Interviewer: What is the target, and where is the site?

Designer: It is a lipocalin-like domain-containing protein. The site spans strands and loops rich in histidines and acidic residues.

Interviewer: The target sequence is: MTAPAGCQLIGRWRIIEADLWDRGYLNLGGPATITIGPDNNGEIAFGALQAGLDLSYGLSIVHFTWGGCDEMDDVTGDGHAELLDDGSIEITFAYHNGDEAILKAVRQTSSTAC

The starting minibinder is: LSRYDKRALRVIHIAFKNPGGDEYYMKEAIEYLKIVKKDEKLRKIIAEEIKALSPDAYKRYLKYLKEV

Computed backbone of the complex, before any changes:
């Protein structure tokens, strides 16, 4: 497993905002998070959604496909995470059925960098 | 990069990541390649991203780009 150009994105991030959902929904099932691992694997959870990520590291951005469940429905999609100048990430989270959400997340302070 | 350009990169990156490709993403990637072929700036950016994935991915990418 290599730590490619996306090394700064590796870690656990707290999702704090979204364009499609308020904070009440984001935290409905507990803290909303995205974890970007160094082994091409990650996970995301917010609201009723829980999904695994299959990562593809780019030069300045991490692309992914995802699959999981939203409440009781099987759902899949793709997206990316991009590091912003302030140290947060902007996540584009797209469902295969056409919905696309923009999320903002901040790094959890206890995370070990790669 | 625009939102459209970022999606093009994402789909192409996913499609060419693995040796056999991903048939679902490959269909969309081919449509994006038609645009990428004509946009010198985008073509350079995507070429660098795919080259960083692997030499084999880059070879496959160039083959598809030539044929669209």

How do they meet?

Designer: The binder's first helix crosses target His63 and His80 and pairs positive charges with target Asp78, Glu82 and Glu100. Its second reaches target His96, and its third target Leu59. All structures and binding effects here are computed, not measured. Each trial alters the template, the best binder so far.

Interviewer: What does asparagine in place of Tyr25 do?

Designer: It is predicted to diminish binding sharply. The tyrosine rests against target Thr65 and Asp78 and hydrogen-bonds to Asp78 and His96. Asparagine, perhaps too small and polar, leaves no reliable docking.

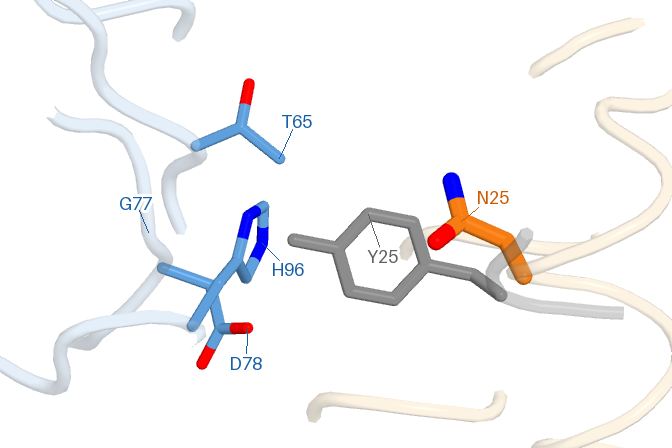
Asparagine replacing Tyr25, overlaid on the earlier pose near target Thr65, Asp78 and His96, with the old side chain gray, the new orange and target residues blue. Each close-up shows one of several predicted models, with close polar atoms joined by dashes; the text counts only contacts that most of the models share.

Interviewer: And arginine in place of Glu28?

Designer: That ranks better and becomes the template. Glutamate has no steady contact, while arginine grazes target Asp78, and binder Arg7 switches its salt bridge from Asp78 to Glu100. Positive charge probably suits this acidic patch.

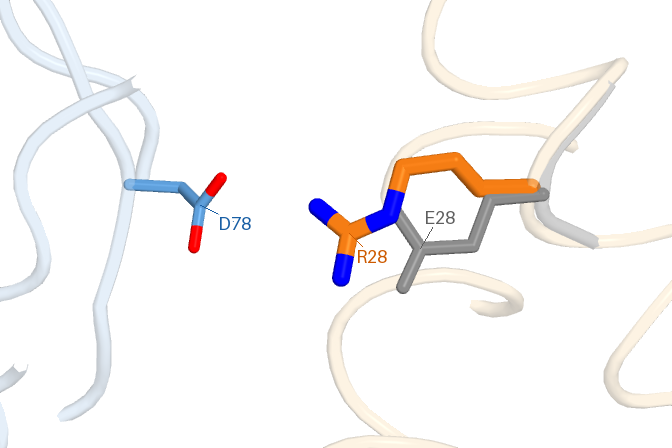
Arginine replacing Glu28, with target Asp78.

Interviewer: Leucine in place of Glu49, with glycine in place of Ala52?

Designer: The pair ranks far worse, with no dependable pose. Both original residues touch target Leu59, and glutamate hydrogen-bonds to its backbone, which leucine's side chain cannot do. Glycine may also loosen the helix.

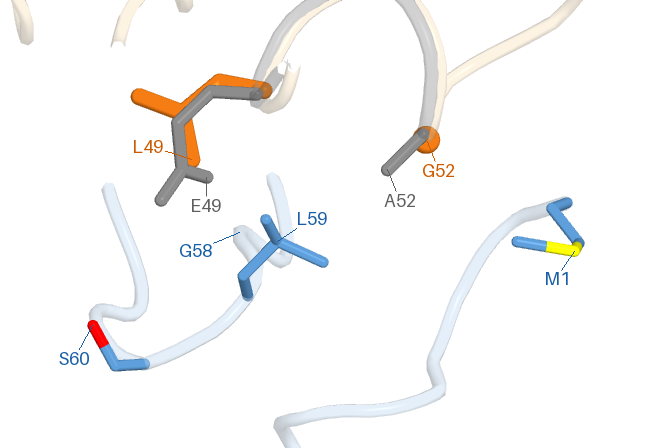
Leucine and glycine replacing Glu49 and Ala52, overlaid on the earlier pose near target Gly58 and Leu59.

Interviewer: Histidine in place of Arg10, with phenylalanine in place of Glu48?

Designer: Together they are computed to be unfavorable. Histidine hydrogen-bonds to target His63 and the Gly79 backbone but gives up arginine's salt bridges to Asp78 and Glu100. Phenylalanine leans on target Leu59, which glutamate only brushes. Either could be responsible.

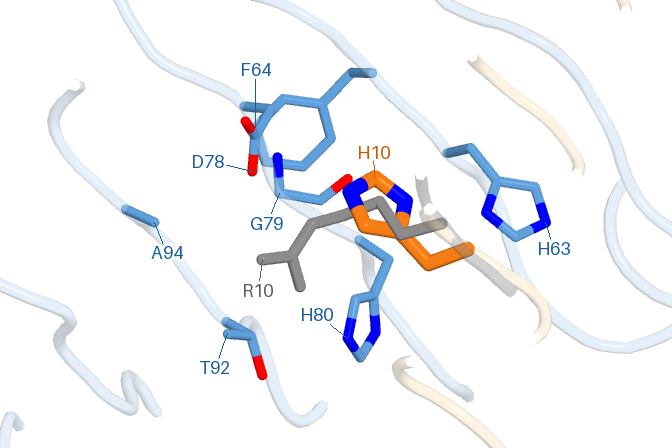
Histidine replacing Arg10, with target His63, Asp78, Gly79 and His80.

Interviewer: What about methionine in place of Leu9 and arginine in place of Glu48?

Designer: This trial ranks worse. Methionine lies against target His63 as leucine does, and arginine makes fuller contact with Leu59, so the contacts don't explain the decline.

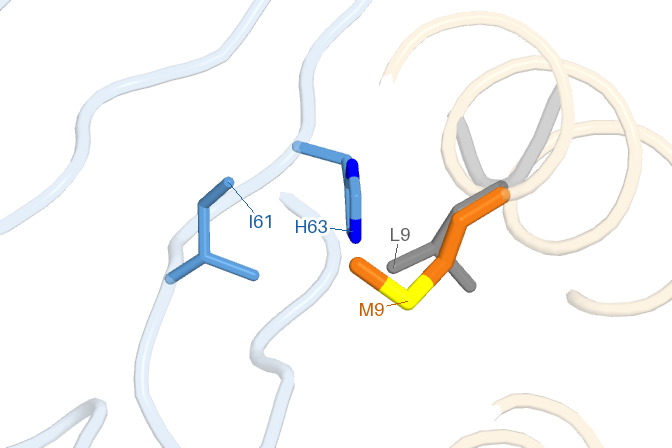
Methionine replacing Leu9, with target Ile61 and His63.

Interviewer: Serine in place of Arg10, with leucine in place of Tyr25?

Designer: They are predicted to boost binding, and both enter the template. Serine trades arginine's salt bridges for hydrogen bonds to target His63 and the Gly79 backbone, keeping one to His80. Leucine still touches target Asp78, without tyrosine's hydrogen bonds. Binder Arg3 gains a salt bridge to Glu90, while Lys17 loses its bridge to Asp54. Smaller side chains may seat the binder better, though neither earns separate credit.

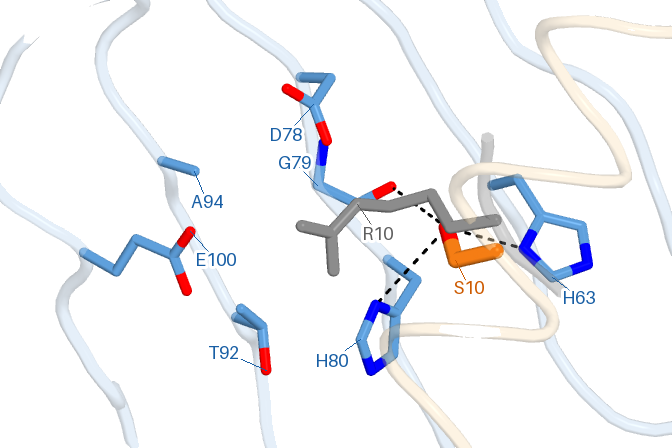
Serine replacing Arg10, with target His63, Gly79 and His80.

Interviewer: And arginine in place of Glu48, by itself?

Designer: It ranks far worse. Arginine again leans on target Leu59, but binder Arg3 loses its bridge to Glu90 and Ser10 its bond to the Gly79 backbone. Despite gains elsewhere, the first helix may be less well seated.

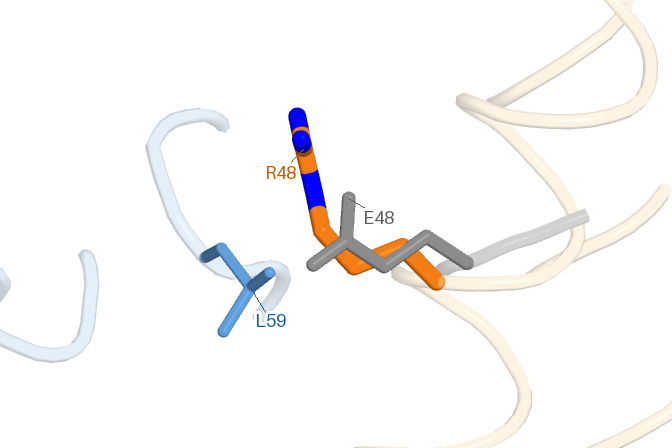
Arginine replacing Glu48, with target Leu59.

Interviewer: Isoleucine in place of Leu25, with lysine in place of Arg28?

Designer: The combination is predicted to diminish binding. Isoleucine adds contact with target Thr65, but lysine drops the salt bridge that Arg28 now makes with Glu100. Binder His13 and Glu49 also lose hydrogen bonds to target His63. These losses may outweigh the gain.

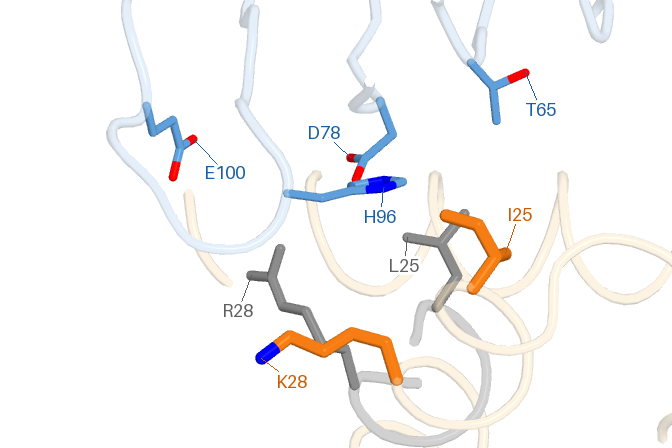
Isoleucine and lysine replacing Leu25 and Arg28, with target Thr65, Asp78 and Glu100.

Interviewer: Glutamine in place of Arg43, with leucine in place of Ile50?

Designer: That is computed to be strongly unfavorable, and no convincing complex emerges. Neither original residue steadily touches the target, so contacts offer no explanation.

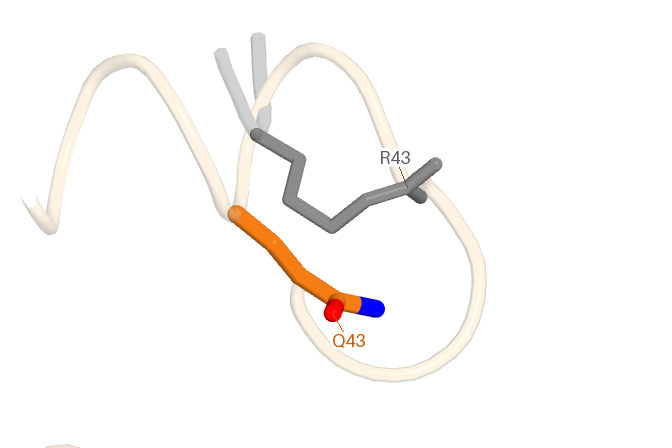
Glutamine replacing Arg43, with no target residue close enough to draw.

Interviewer: How does glutamate in place of Arg7 fare?

Designer: It ranks worse. Arginine bridges to target Asp78 and Glu100, whereas glutamate puts negative charge beside Glu100. Repulsion is a likely cost, even though binder Arg28 picks up Asp78.

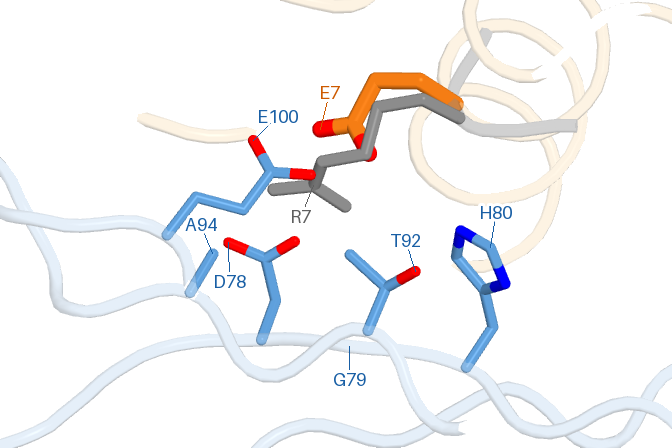
Glutamate replacing Arg7, with target Asp78, His80 and Glu100.

Interviewer: Lysine in place of His13, with threonine in place of Ile14?

Designer: Predicted binding diminishes greatly, and the docking becomes uncertain. Histidine hydrogen-bonds to target Ser56 and His63, while isoleucine covers His63 and Thr65. Flexible lysine and smaller threonine may not reproduce that fit.

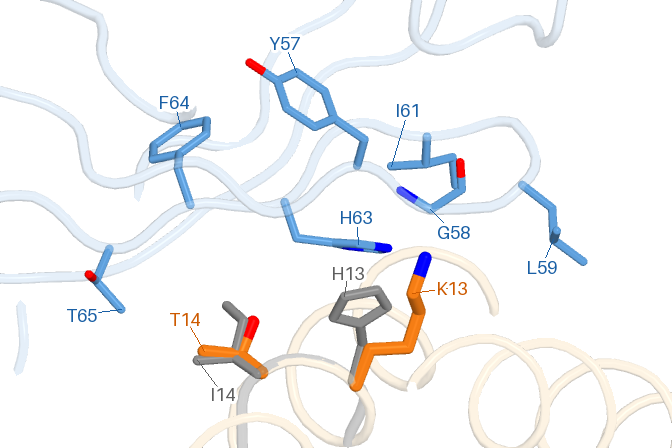
Lysine and threonine replacing His13 and Ile14, overlaid on the earlier pose near target His63 and Thr65.

Interviewer: Isoleucine in place of Glu49?

Designer: It ranks far worse, without a reliable pose. Glutamate hydrogen-bonds to target His63 and the Leu59 backbone, and a hydrocarbon side chain can supply neither bond.

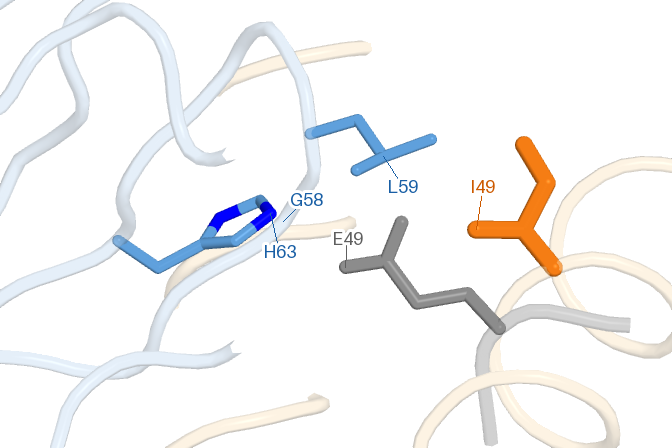
Isoleucine replacing Glu49, with target Gly58, Leu59 and His63.

Interviewer: Arginine in place of Ser10, with alanine in place of Arg28?

Designer: These are computed to be very unfavorable, leaving the pose unsettled. Serine's fit at target His63, Gly79 and His80 goes, along with Arg28's bridge to Glu100. Earlier templates dock with Arg10, so its bulk alone is an incomplete explanation.

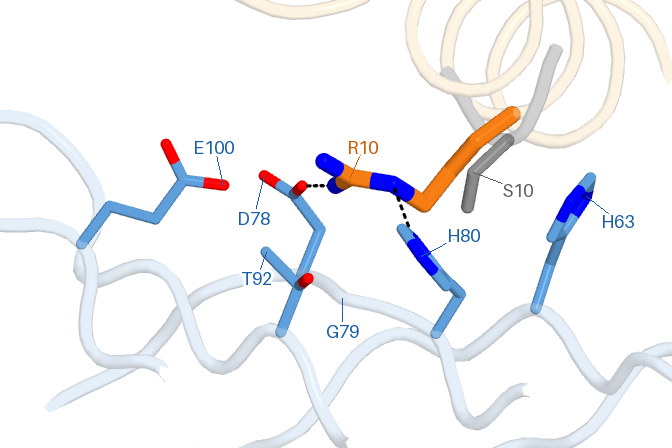
Arginine replacing Ser10, with target His63, Gly79 and His80.

Interviewer: Arginine in place of Tyr4, with proline in place of Asn18?

Designer: The pair ranks better and carries forward. Neither position steadily touches the target before or after, and binder Ile14 and Lys17 lose interactions. Added positive charge or a stiffer loop might help, but the contacts don't show why.

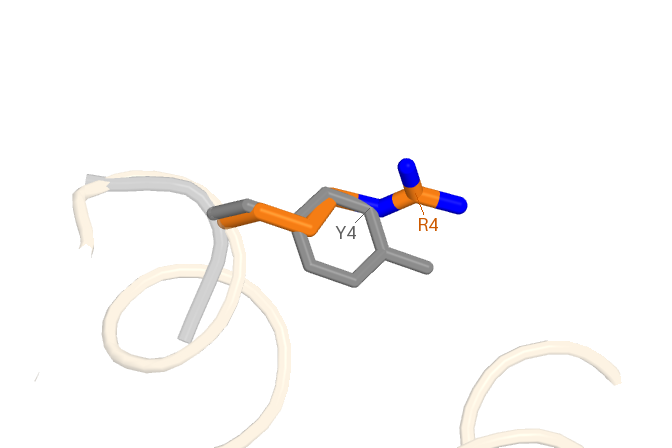
Arginine replacing Tyr4, with no target residue close enough to draw.

Interviewer: What about lysine in place of Ser10?

Designer: That replacement is predicted to diminish binding severely, with no trustworthy docking. In this template, lysine probably cannot reproduce serine's close hydrogen bonds to target His63, His80 and the Gly79 backbone.

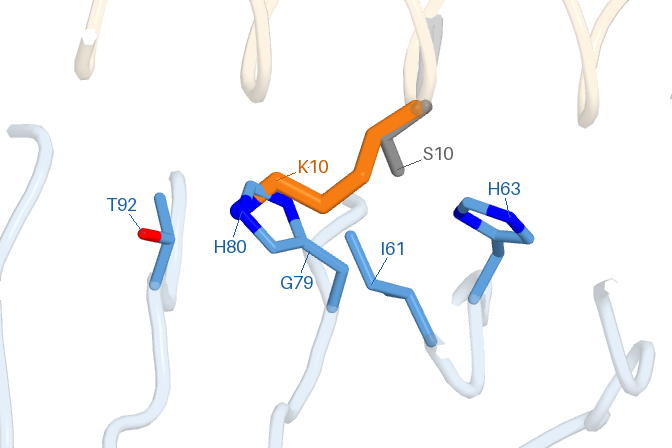
Lysine replacing Ser10, overlaid on the earlier pose near target His63, Gly79 and His80.

Interviewer: Methionine in place of Leu25?

Designer: It is computed to be favorable and joins the template. Methionine keeps leucine's contact with target Asp78 but not His96. Meanwhile binder Arg7 reaches Thr92, Ile14 regains Thr65, and Arg28 bridges to Asp78. Its flexibility may let these neighbors settle.

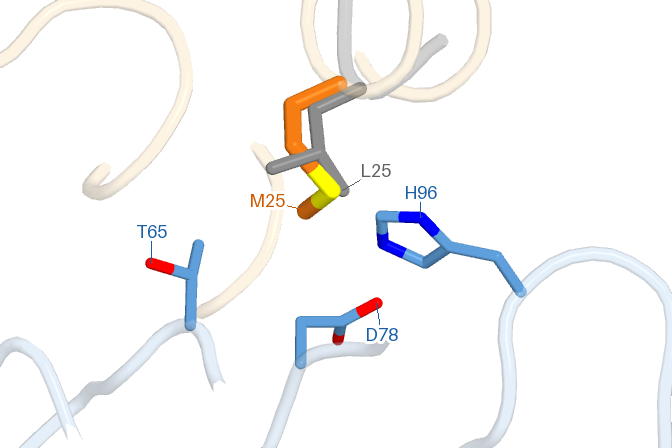
Methionine replacing Leu25, with target Thr65, Asp78 and His96.

Interviewer: Glutamine in place of Leu9, with phenylalanine in place of Leu53?

Designer: They rank far worse. Glutamine rests on target His63, which leucine only skims, and position 53 grazes Ser56 either way. Binder Lys6 loses target Ile61, but such small shifts hardly explain the drop.

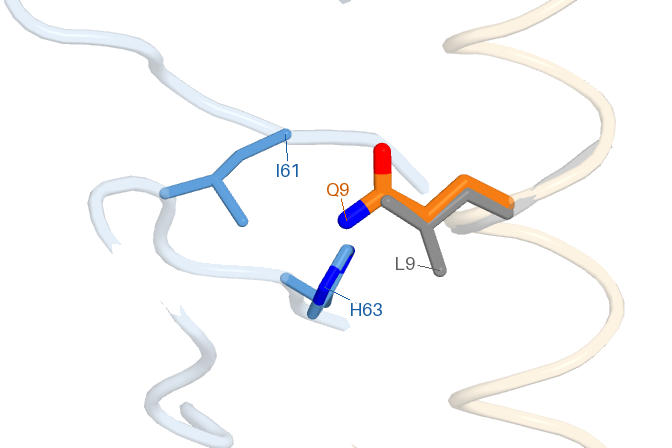
Glutamine replacing Leu9, with target Ile61 and His63.

Interviewer: And tyrosine in place of Glu49?

Designer: The prediction is for greatly diminished binding. Tyrosine keeps a hydrogen bond to target His63 but loses glutamate's contact with Gly58 and Leu59, including the backbone bond. That suggests the hold on this loop matters.

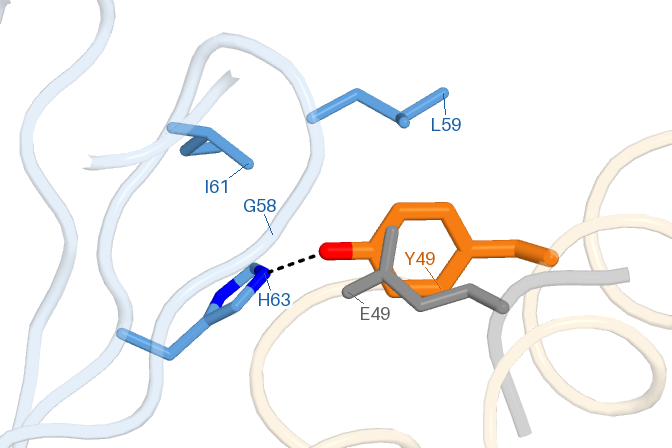
Tyrosine replacing Glu49, with target Gly58, Leu59 and His63.

Interviewer: Which design is best overall?

Designer: The one carrying Arg4, Ser10, Pro18, Met25 and Arg28. It ranks far better than the start and has a confidently predicted interface.

Its sequence is: LSRRDKRALSVIHIAFKPPGGDEYMMKRAIEYLKIVKKDEKLRKIIAEEIKALSPDAYKRYLKYLKEV

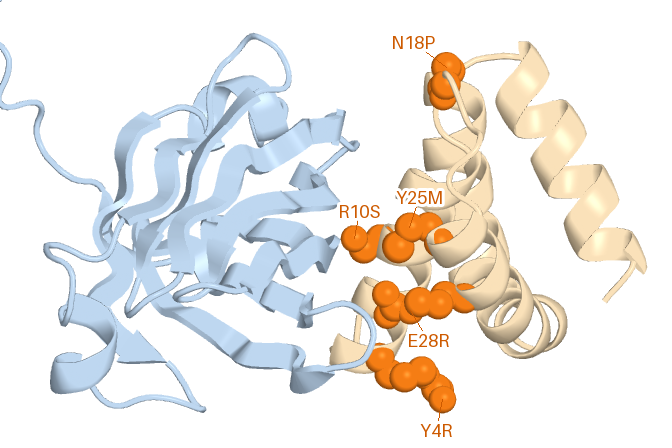
The final complex, with the target pale blue, the binder pale orange and side chains differing from the start as orange spheres.

Interviewer: What does this target want from a binder?

Designer: The predictions favor positive charge facing its acidic residues: binder Arg7 and Arg28 at Asp78 and Glu100, Arg3 at Glu90, and Lys6 at Glu82. Around target His63, the best design uses small, polar Ser10, hydrogen-bonding His13 and hydrophobic Ile14, although their individual contributions remain uncertain. Binder position 25 favors a sizable nonpolar side chain such as methionine, and position 49 a glutamate that bonds to the target's Leu59 backbone.

In the binder, they disfavor negative charge at 7, lysine at 10, asparagine at 25, arginine at 48, and hydrophobic or aromatic replacements at 49. Even positions away from the interface need care, since changing them can move predicted binding either way.